User: The patch I'm looking at on Ribonuclease VapC from Comamonadaceae is awkward. It is mostly helical, with greasy spots and an exposed tyrosine set among arginines, lysines, glutamates and histidines. A binder has to cover the greasy parts without leaving those charges unanswered. The starting point is an 82-residue minibinder.
Target sequence: MSVKYLLDTNTLIYAQKRQGQCLPRIAQHPSEGLVWSVVSLQELAFGMGKSAYPERMKAYLEALKHLYALLNFDGACAERAGQLRAQLALQGTPIGPYDLQIAATALVHGLTLVSRNTREFARVPGLLFEDWYE
Starting binder: SFDPTSDEFERAAESRAERFAANPEALDAFLAEIERNPSIELWIFGLQTLIFLGAGALKSGGPPKERWERATDRLADVLKSV

A model of the two together, with the target as the first chain:
Amino acid sequence: MSVKYLLDTNTLIYAQKRQGQCLPRIAQHPSEGLVWSVVSLQELAFGMGKSAYPERMKAYLEALKHLYALLNFDGACAERAGQLRAQLALQGTPIGPYDLQIAATALVHGLTLVSRNTREFARVPGLLFEDWYE
Amino acid sequence: SFDPTSDEFERAAESRAERFAANPEALDAFLAEIERNPSIELWIFGLQTLIFLGAGALKSGGPPKERWERATDRLADVLKSV
């Protein structure tokens, strides 16, 4: 019924910091329509270790786990990421490894990726993506 | 007038979190208000307030408690599609 979106790491960071329109745009969707990835959890956990306010980030991560489904990077995602990496390498248009994993997750689950990094994701065949910052 | 990026918004949410830490009945009443009259603005303010409440609990030496978790689940239910 509803279109499902995968939020990338930077979109979650912008929402946490209330920068741009990410949080208002997120709030416009039912909670079942939005998901995030363990790839982003790993990146946010790294950012928490470097943050001046680790308690705020930890509370934010716990809130995200209560609000939205967290997708694993499972075998299907891993296989798709490998196939996508090979395809992009043959085309001469590689992308960053975490972006590759998130894009593969979106493709496996038929999700639209929400990211401001539109130039890089435009390289990924078949990927639907939107930028919610503006 | 609603600007969730403003310092005023952040200070208001943090001040509310301090009040809710001291007065659990006030938190319950606030969540009930959001449930009765949901709006994007109240939901965003509620979320930010709960993040500050959870952060405060963690600074006091523990993870967010069941009260915070239950409150977060109530906010999630406001957004669910039925």

Expert: That is the problem in a nutshell: grease against grease, and opposite charge wherever the target is charged. One caution applies to everything below. Nobody has made or tested any of these binders; the structures and the effects on binding are all computed. The starting binder is our first template, and a mutant replaces it only if it is predicted to bind better.

User: Give me a call on W43M plus Q48K: keep, cut, or indifferent? Both are on the binder's helix 3. Trp43 packs against target Ala27 and Leu67, while Gln48 hydrogen-bonds to target Arg18 and lies along it.

Expert: Cut; predicted binding worsens by a wide margin, and the template stays. The model finds no trustworthy placement for Met43 or Lys48, so their new contacts can't be read. One likely factor is charge, since Lys48 brings a positive group to the positive Arg18. The two changes came together, so Trp43's share is unknown.

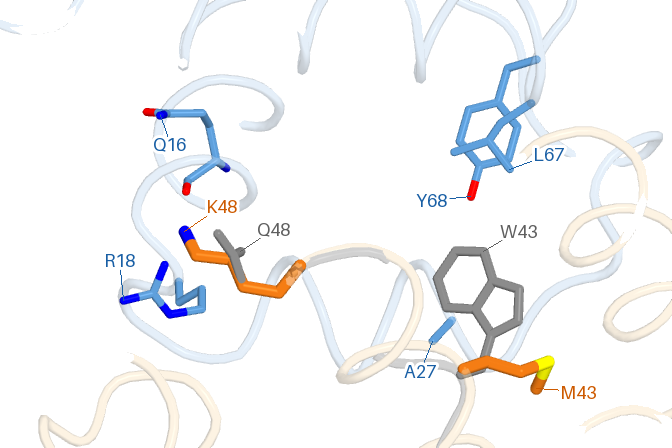
W43M and Q48K laid onto the earlier pose near target Arg18, Ala27 and Leu67, with old side chains gray, new ones orange and target residues blue. Here and below, any dashes link polar atoms that lie close in one sampled model; the text counts only contacts that most of the models share.

User: True or false: compared with the template, E14A, I51M, E69P and D73E together change binding very little. In the binder, Glu14 on helix 1 forms a salt bridge with target Arg56, and Ile51 on helix 3 packs on target Tyr60. On helix 4, Glu69 packs on target His66 and Asp73 hydrogen-bonds to it.

Expert: False; binding is predicted to deteriorate badly, so the template is unchanged. None of the four new side chains settles into a reliable position. Ala14 has no charge to offer Arg56, which probably hurts, but four changes at once can't be ranked.

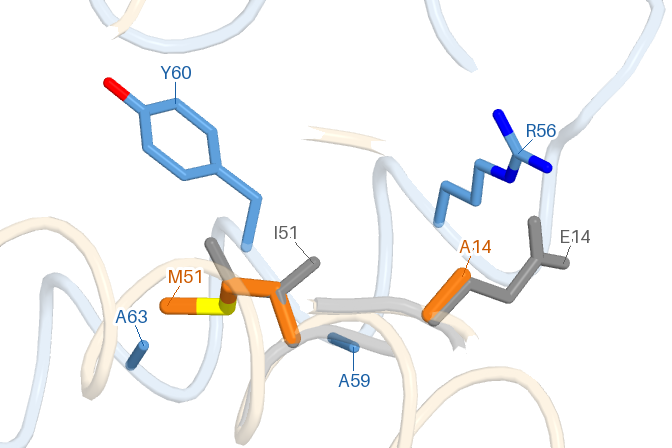
E14A and I51M laid onto the earlier pose, beside target Arg56 and Tyr60.

User: Quick q: does I44Y with I51G make the binder bind the target better? Ile44 packs on target Leu23, Pro24 and Ala27, and Ile51, further along helix 3, packs on target Tyr60.

Expert: No, it is predicted to bind far worse, and we keep the template. Neither new residue can be placed with confidence. Glycine has no side chain, so Gly51 presumably gives up the greasy contact with Tyr60. What Tyr44 contributes can't be separated from that.

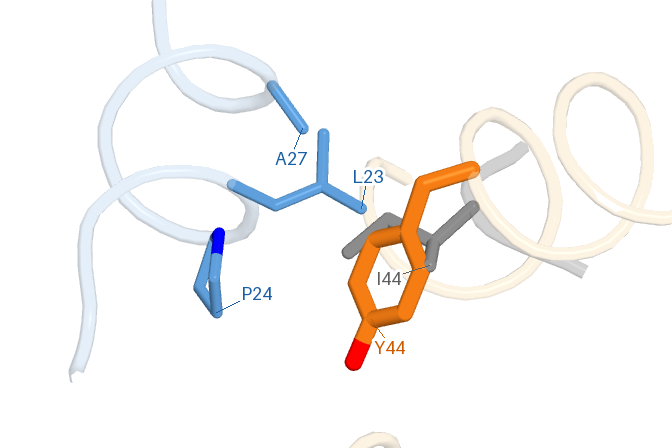
I44Y laid onto the earlier pose, against target Leu23, Pro24 and Ala27.

User: Would one anticipate the I51H, L58E mutant to bind the target less well than the template? Ile51 is the residue on target Tyr60, and Leu58, near the end of helix 3, packs on target Glu55 and Lys58.

Expert: Yes, the prediction is for much weaker binding, and the mutant is dropped. The modelled positions of His51 and Glu58 are too uncertain to interpret. Glu58 may suffer from sitting near the target's own negative Glu55, though Lys58 is close by too, and His51 could be equally to blame.

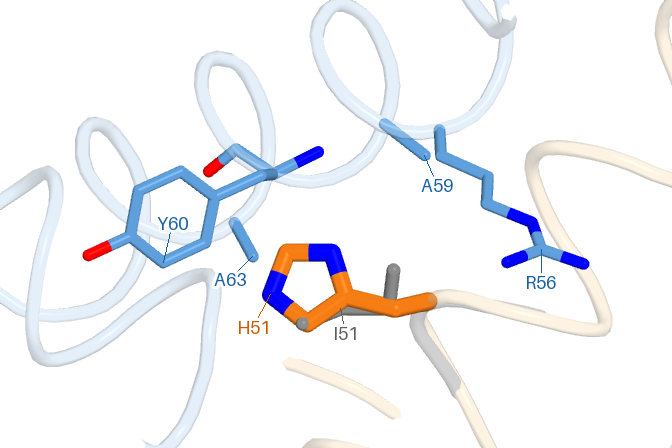
I51H laid onto the earlier pose, near target Arg56, Ala59 and Tyr60.

User: Give me a call on I51D and L58N: keep, cut, or indifferent? It's the same pair of positions, with Ile51 on target Tyr60 and Leu58 on target Glu55 and Lys58.

Expert: Cut; the prediction is again a large loss, and the template stands. The model is unsure where Asp51 and Asn58 go. Both changes swap a greasy side chain for a polar one, which probably costs packing at one or both places.

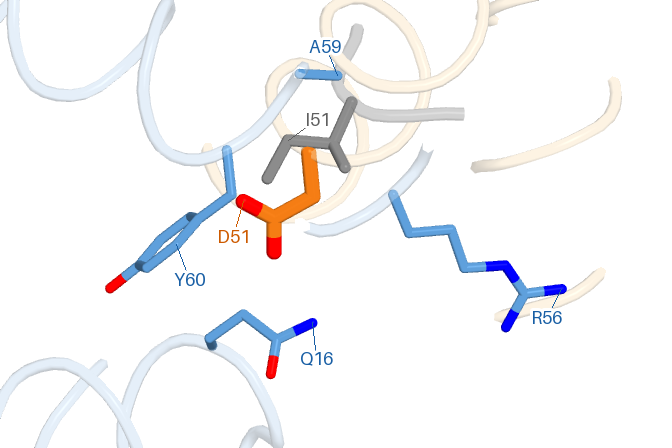
I51D laid onto the earlier pose, near target Arg56, Ala59 and Tyr60.

User: True or false: compared with the template, A55G with E69A changes binding very little. Ala55 on helix 3 packs on target Glu55 and Arg56. Glu69 on helix 4 packs on target His66.

Expert: False; binding is predicted to deteriorate sharply, so neither change is carried forward. No dependable contacts emerge for Gly55 or Ala69. Glycine is flexible and tends to loosen a helix, so A55G is a plausible culprit, but this pair alone doesn't prove it.

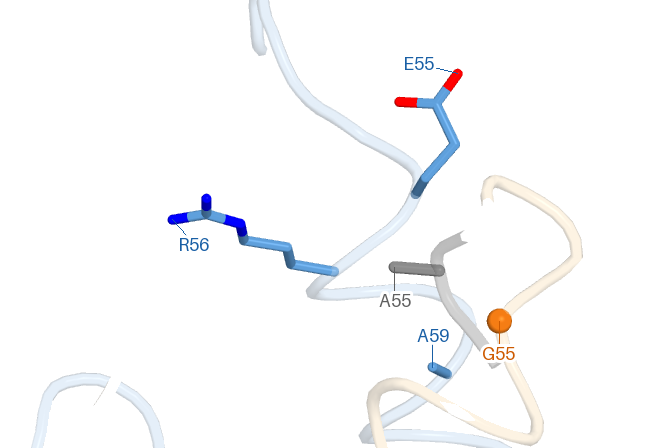
A55G beside target Glu55 and Arg56.

User: Quick q: does D73L with K80R make the binder bind the target better? Asp73 on helix 4 hydrogen-bonds to target His66. Lys80, in the loop at the end of the binder, packs on target Glu32.

Expert: Yes, predicted binding goes up, and this mutant becomes the template. Leu73 packs on His66 where Asp73 had bonded to it. Arg80 stays against Glu32 and adds a salt bridge, while Pro4 of the binder now also packs on target Arg18. Greasy contact and paired charge are both reasonable explanations, but the two changes can't be credited separately.

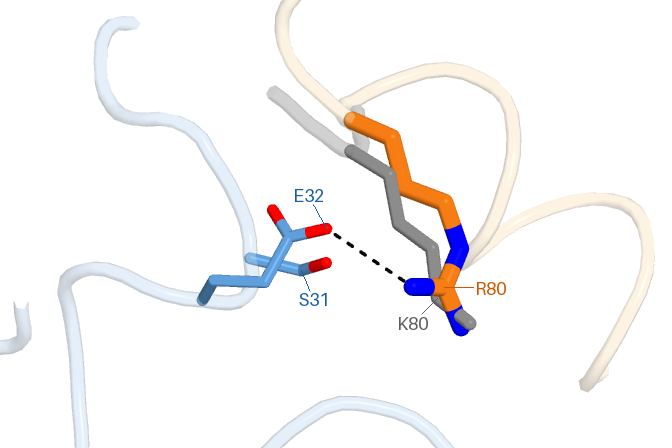
K80R next to target Ser31 and Glu32.

User: Would one anticipate the F9M, I44V mutant to bind the target less well than the template? Phe9 on helix 1 packs on target Arg18, and Ile44 on helix 3 now packs on target Leu23 and Pro24.

Expert: Yes, binding is predicted to be far weaker, and the template holds. Met9 has no lasting contact with the target, and Val44 keeps Leu23 but loses Pro24. The hydrogen bond from the binder's Gln48 to Arg18 disappears as well. The loss of grip around Arg18 probably matters, though valine's smaller size may add to it.

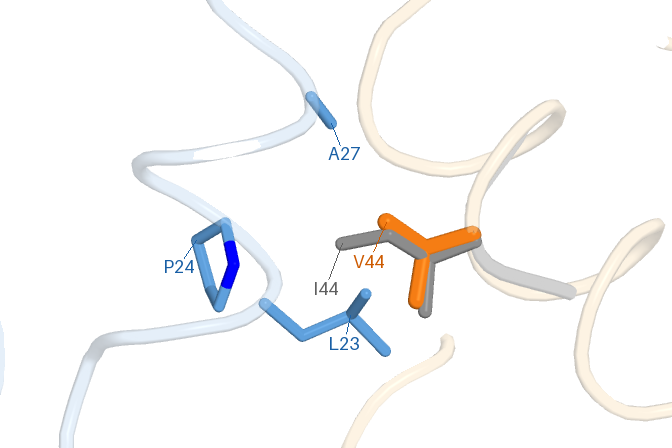
I44V against target Leu23, Pro24 and Ala27.

User: Give me a call on F9L and L58V: keep, cut, or indifferent? Phe9 still lies on target Arg18, and in this template Leu58 packs on target Lys58, Ala59 and Glu62.

Expert: Cut; predicted binding worsens greatly, and the template is untouched. Neither replacement has a pose worth reading. Leucine is greasy but lacks phenylalanine's aromatic ring, which may be what suits Arg18. L58V came along with it, so that remains a guess.

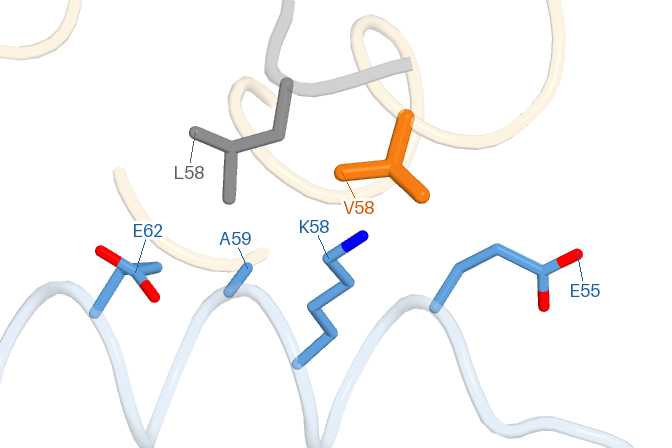
L58V near target Lys58, Ala59 and Glu62.

User: True or false: compared with the template, P4Q with L79I changes binding very little. Pro4, in the loop at the start of the binder, makes a backbone hydrogen bond to target Arg18 and packs on it. Leu79 on helix 4 packs on target Ala27.

Expert: False; binding is predicted to deteriorate by a large amount, and the template stays put. Gln4 and Ile79 are both poorly resolved in the model. Isoleucine is about as large and greasy as leucine, so suspicion leans towards P4Q, but the contacts don't settle it.

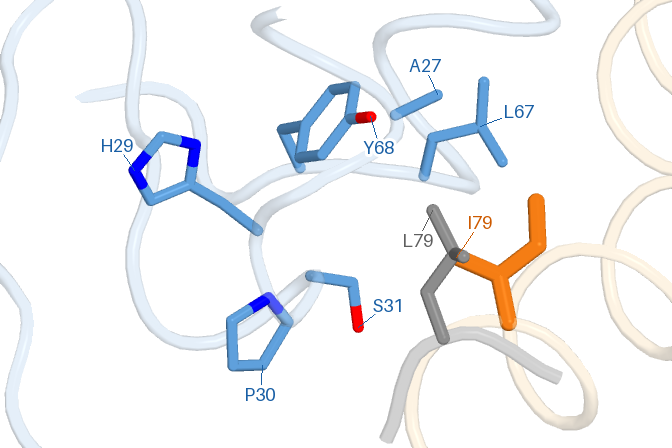
L79I laid onto the earlier pose, around target Ala27, Ser31 and Leu67.

User: Quick q: does E10Q with A55Q make the binder bind the target better? Glu10 on helix 1 forms salt bridges with target Arg18 and Arg56. Ala55 packs on target Glu55 and Arg56.

Expert: No, it is predicted to bind much worse, and we go on with the same template. The model can't place either glutamine convincingly. Gln10 is neutral, so it can't pair its charge with the two arginines, and that is the likeliest loss. Gln55 is also bulkier than alanine and may contribute.

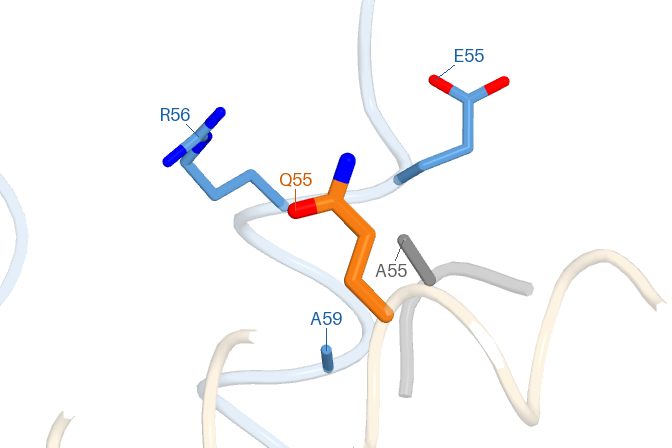
A55Q beside target Glu55 and Arg56.

User: Would one anticipate the I51V, R80K mutant to bind the target less well than the template? Ile51 packs on target Tyr60, and Arg80 packs on target Glu32 with a salt bridge.

Expert: Yes, it is predicted to bind less well, though without the collapse seen in other mutants, and the template stays. Val51 still packs on Tyr60, and Lys80 still packs on Glu32 but without the salt bridge. Valine is smaller than isoleucine and may cover Tyr60 less well; the R80K change could matter too.

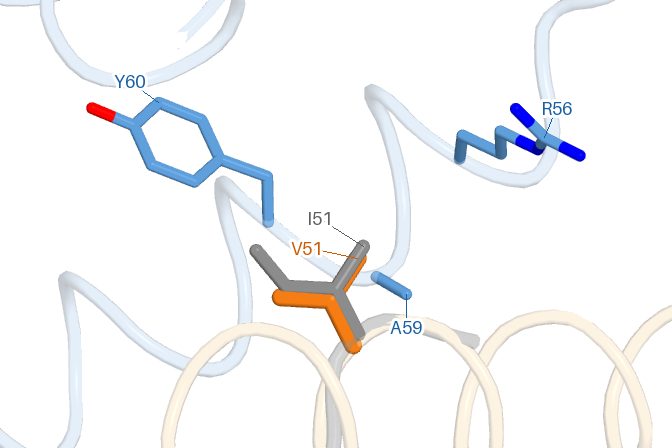
I51V near target Arg56, Ala59 and Tyr60.

User: Give me a call on L58M and R80Q: keep, cut, or indifferent? Leu58 packs on target Lys58, Ala59 and Glu62, and Arg80 holds target Glu32 through its salt bridge.

Expert: Cut; predicted binding worsens by a lot, and the template is kept. Met58 holds on to Lys58 and Ala59 but lets go of Glu62. Gln80 swaps the contact with Glu32 for a hydrogen bond to target Ser31. These shifts look too small to explain so large a drop.

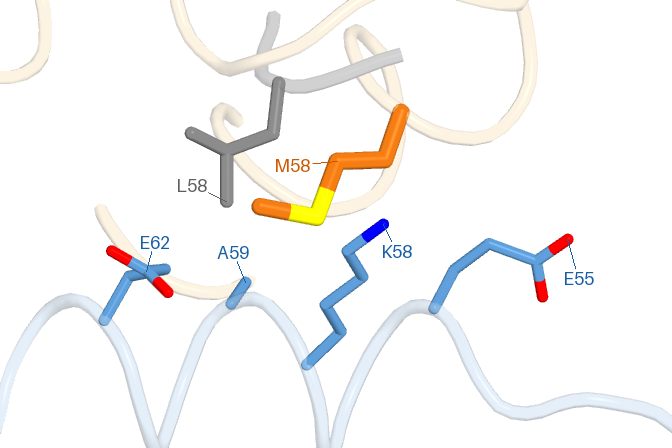
L58M near target Lys58, Ala59 and Glu62.

User: True or false: compared with the template, I40V with R80K changes binding very little. Ile40, early in helix 3, packs on target Pro24, Ala27 and Gln28. Arg80 is the residue paired with target Glu32.

Expert: False; binding is predicted to improve, and this mutant is the new template. Val40 keeps all three neighbours, while Lys80 has only a faint touch on Ser31 and Glu32. The contacts therefore don't explain the gain. There is a useful comparison, though: the I51V mutant carried the same R80K change on the same template and came out worse. With Lys80 in place, trimming Ile40 is predicted to be better than trimming Ile51.

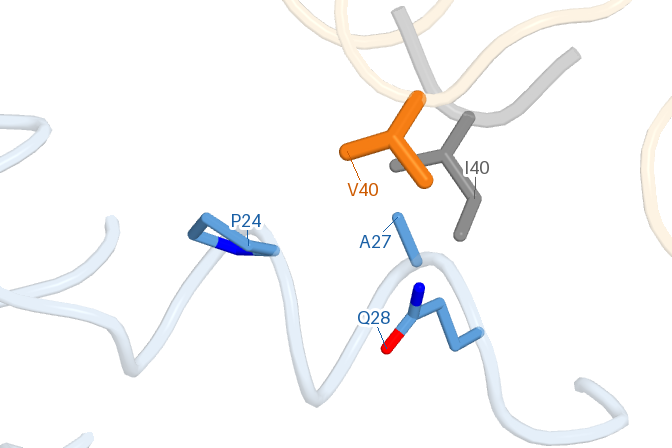
I40V against target Pro24, Ala27 and Gln28.

User: Quick q: does P4F with V40K make the binder bind the target better? Pro4 gives target Arg18 a backbone hydrogen bond and packs on it. Val40 packs on target Pro24, Ala27 and Gln28.

Expert: No, it is predicted to bind worse, and the template remains. Phe4 keeps the backbone bond and the packing on Arg18, and even reaches Pro24. Lys40 keeps Pro24 and Ala27 but loses Gln28. Further along, the binder's Leu58 trades target Glu62 for Glu55, which Lys59 also reaches. A charged lysine in a greasy spot is the likelier problem, though P4F isn't cleared.

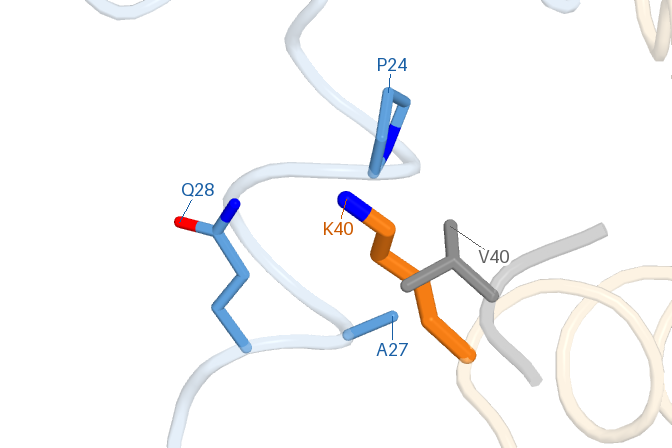
V40K against target Pro24, Ala27 and Gln28.

User: Would one anticipate the F9Y, E10H, I44K, Q48Y mutant to bind the target less well than the template? Phe9, Glu10 and Gln48 all engage target Arg18, by packing, a salt bridge, and a hydrogen bond with packing. Ile44 packs on target Leu23 and Pro24.

Expert: Yes, a steep drop in binding is predicted, and the template is retained. All four new side chains are left without a believable pose. Replacing Glu10 removes the negative charge facing Arg18, a probable cost, but no single change can be blamed.

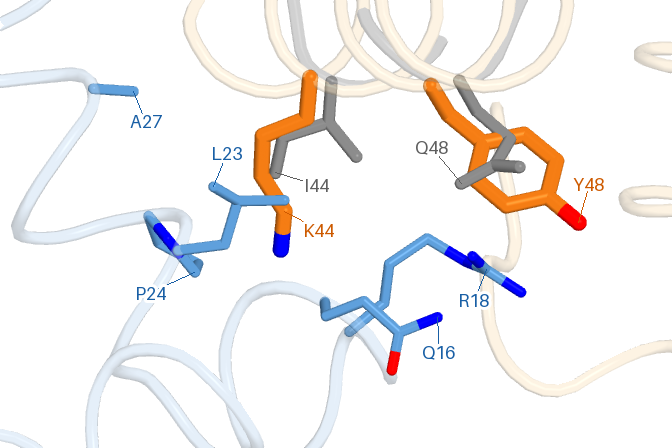
I44K and Q48Y laid onto the earlier pose, near target Arg18, Leu23 and Pro24.

User: Give me a call on N23D, E69A, T72V and L79N: keep, cut, or indifferent? Asn23 is in a binder loop with no steady contact. On helix 4, Glu69 only grazes target His66, Thr72 packs on target Ala63 and His66, and Leu79 packs on target Ala27.

Expert: Keep; predicted binding improves, and the mutant becomes the template. Ala69 now packs on His66, and Val72 adds target Leu67 to its neighbours. Asn79's side chain hydrogen-bonds to the backbone of Ala27, and the binder's Ala76 gains a backbone hydrogen bond to target Ser31. Leu58 again trades Glu62 for Glu55, joined there by Lys59. Asp23 still touches nothing steadily. Better greasy contact along helix 4 may be part of the reason, but the four changes arrived as a set.

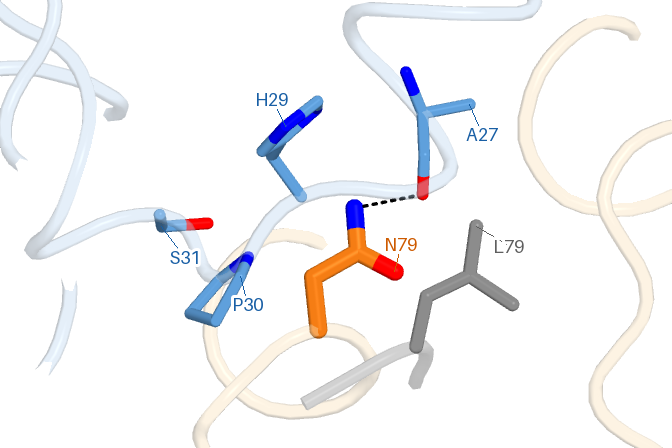
L79N beside target Ala27 and Ser31.

User: So which design finishes on top?

Expert: This last mutant does, and its predicted binding is far better than the starting binder's. It carries N23D, I40V, E69A, T72V, D73L and L79N; position 80 is back to its original lysine.
Final binder: SFDPTSDEFERAAESRAERFAADPEALDAFLAEIERNPSVELWIFGLQTLIFLGAGALKSGGPPKERWARAVLRLADVNKSV

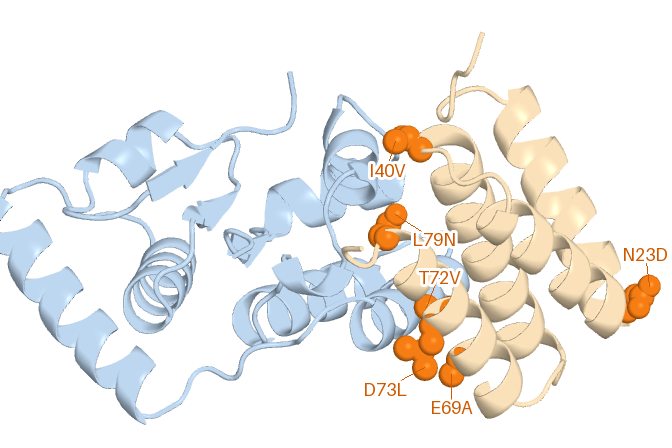
The whole final complex, with the target in pale blue, the binder in pale orange and the side chains that differ from the start as orange spheres.

User: What does this target want from a binder, then?

Expert: Around target Arg18, the predictions favor Phe9 for aromatic packing, Glu10 for negative charge and Gln48 for a hydrogen bond, with Pro4's backbone helping. Every replacement tried at these four positions sat in a losing mutant, always alongside other changes. Glu14 answers target Arg56 in the same way, by charge.

Helix 3 should stay greasy where it meets the target. Ile51 covers target Tyr60, and all five substitutes there lost, valine less severely. Trp43, Ile44 and Leu58 also look best left alone. Position 40 accepts valine, but lysine there came with a loss. Ala55 seems to need to stay small without becoming glycine.

Helix 4 has more room for change. Leu73, Val72 and Ala69 suit the area around target His66, and Asn79 can reach the backbone of target Ala27. Ala69 also appeared in a losing mutant, beside A55G, so its value may depend on its partners. At position 80, both lysine and arginine occur in improved designs.

What to avoid, as far as the predictions go, is positive charge facing Arg18, polar or charged side chains at 40, 44 and 51, and the loss of Glu10 or Glu14. Since most changes were tried in groups, these are leanings rather than rules.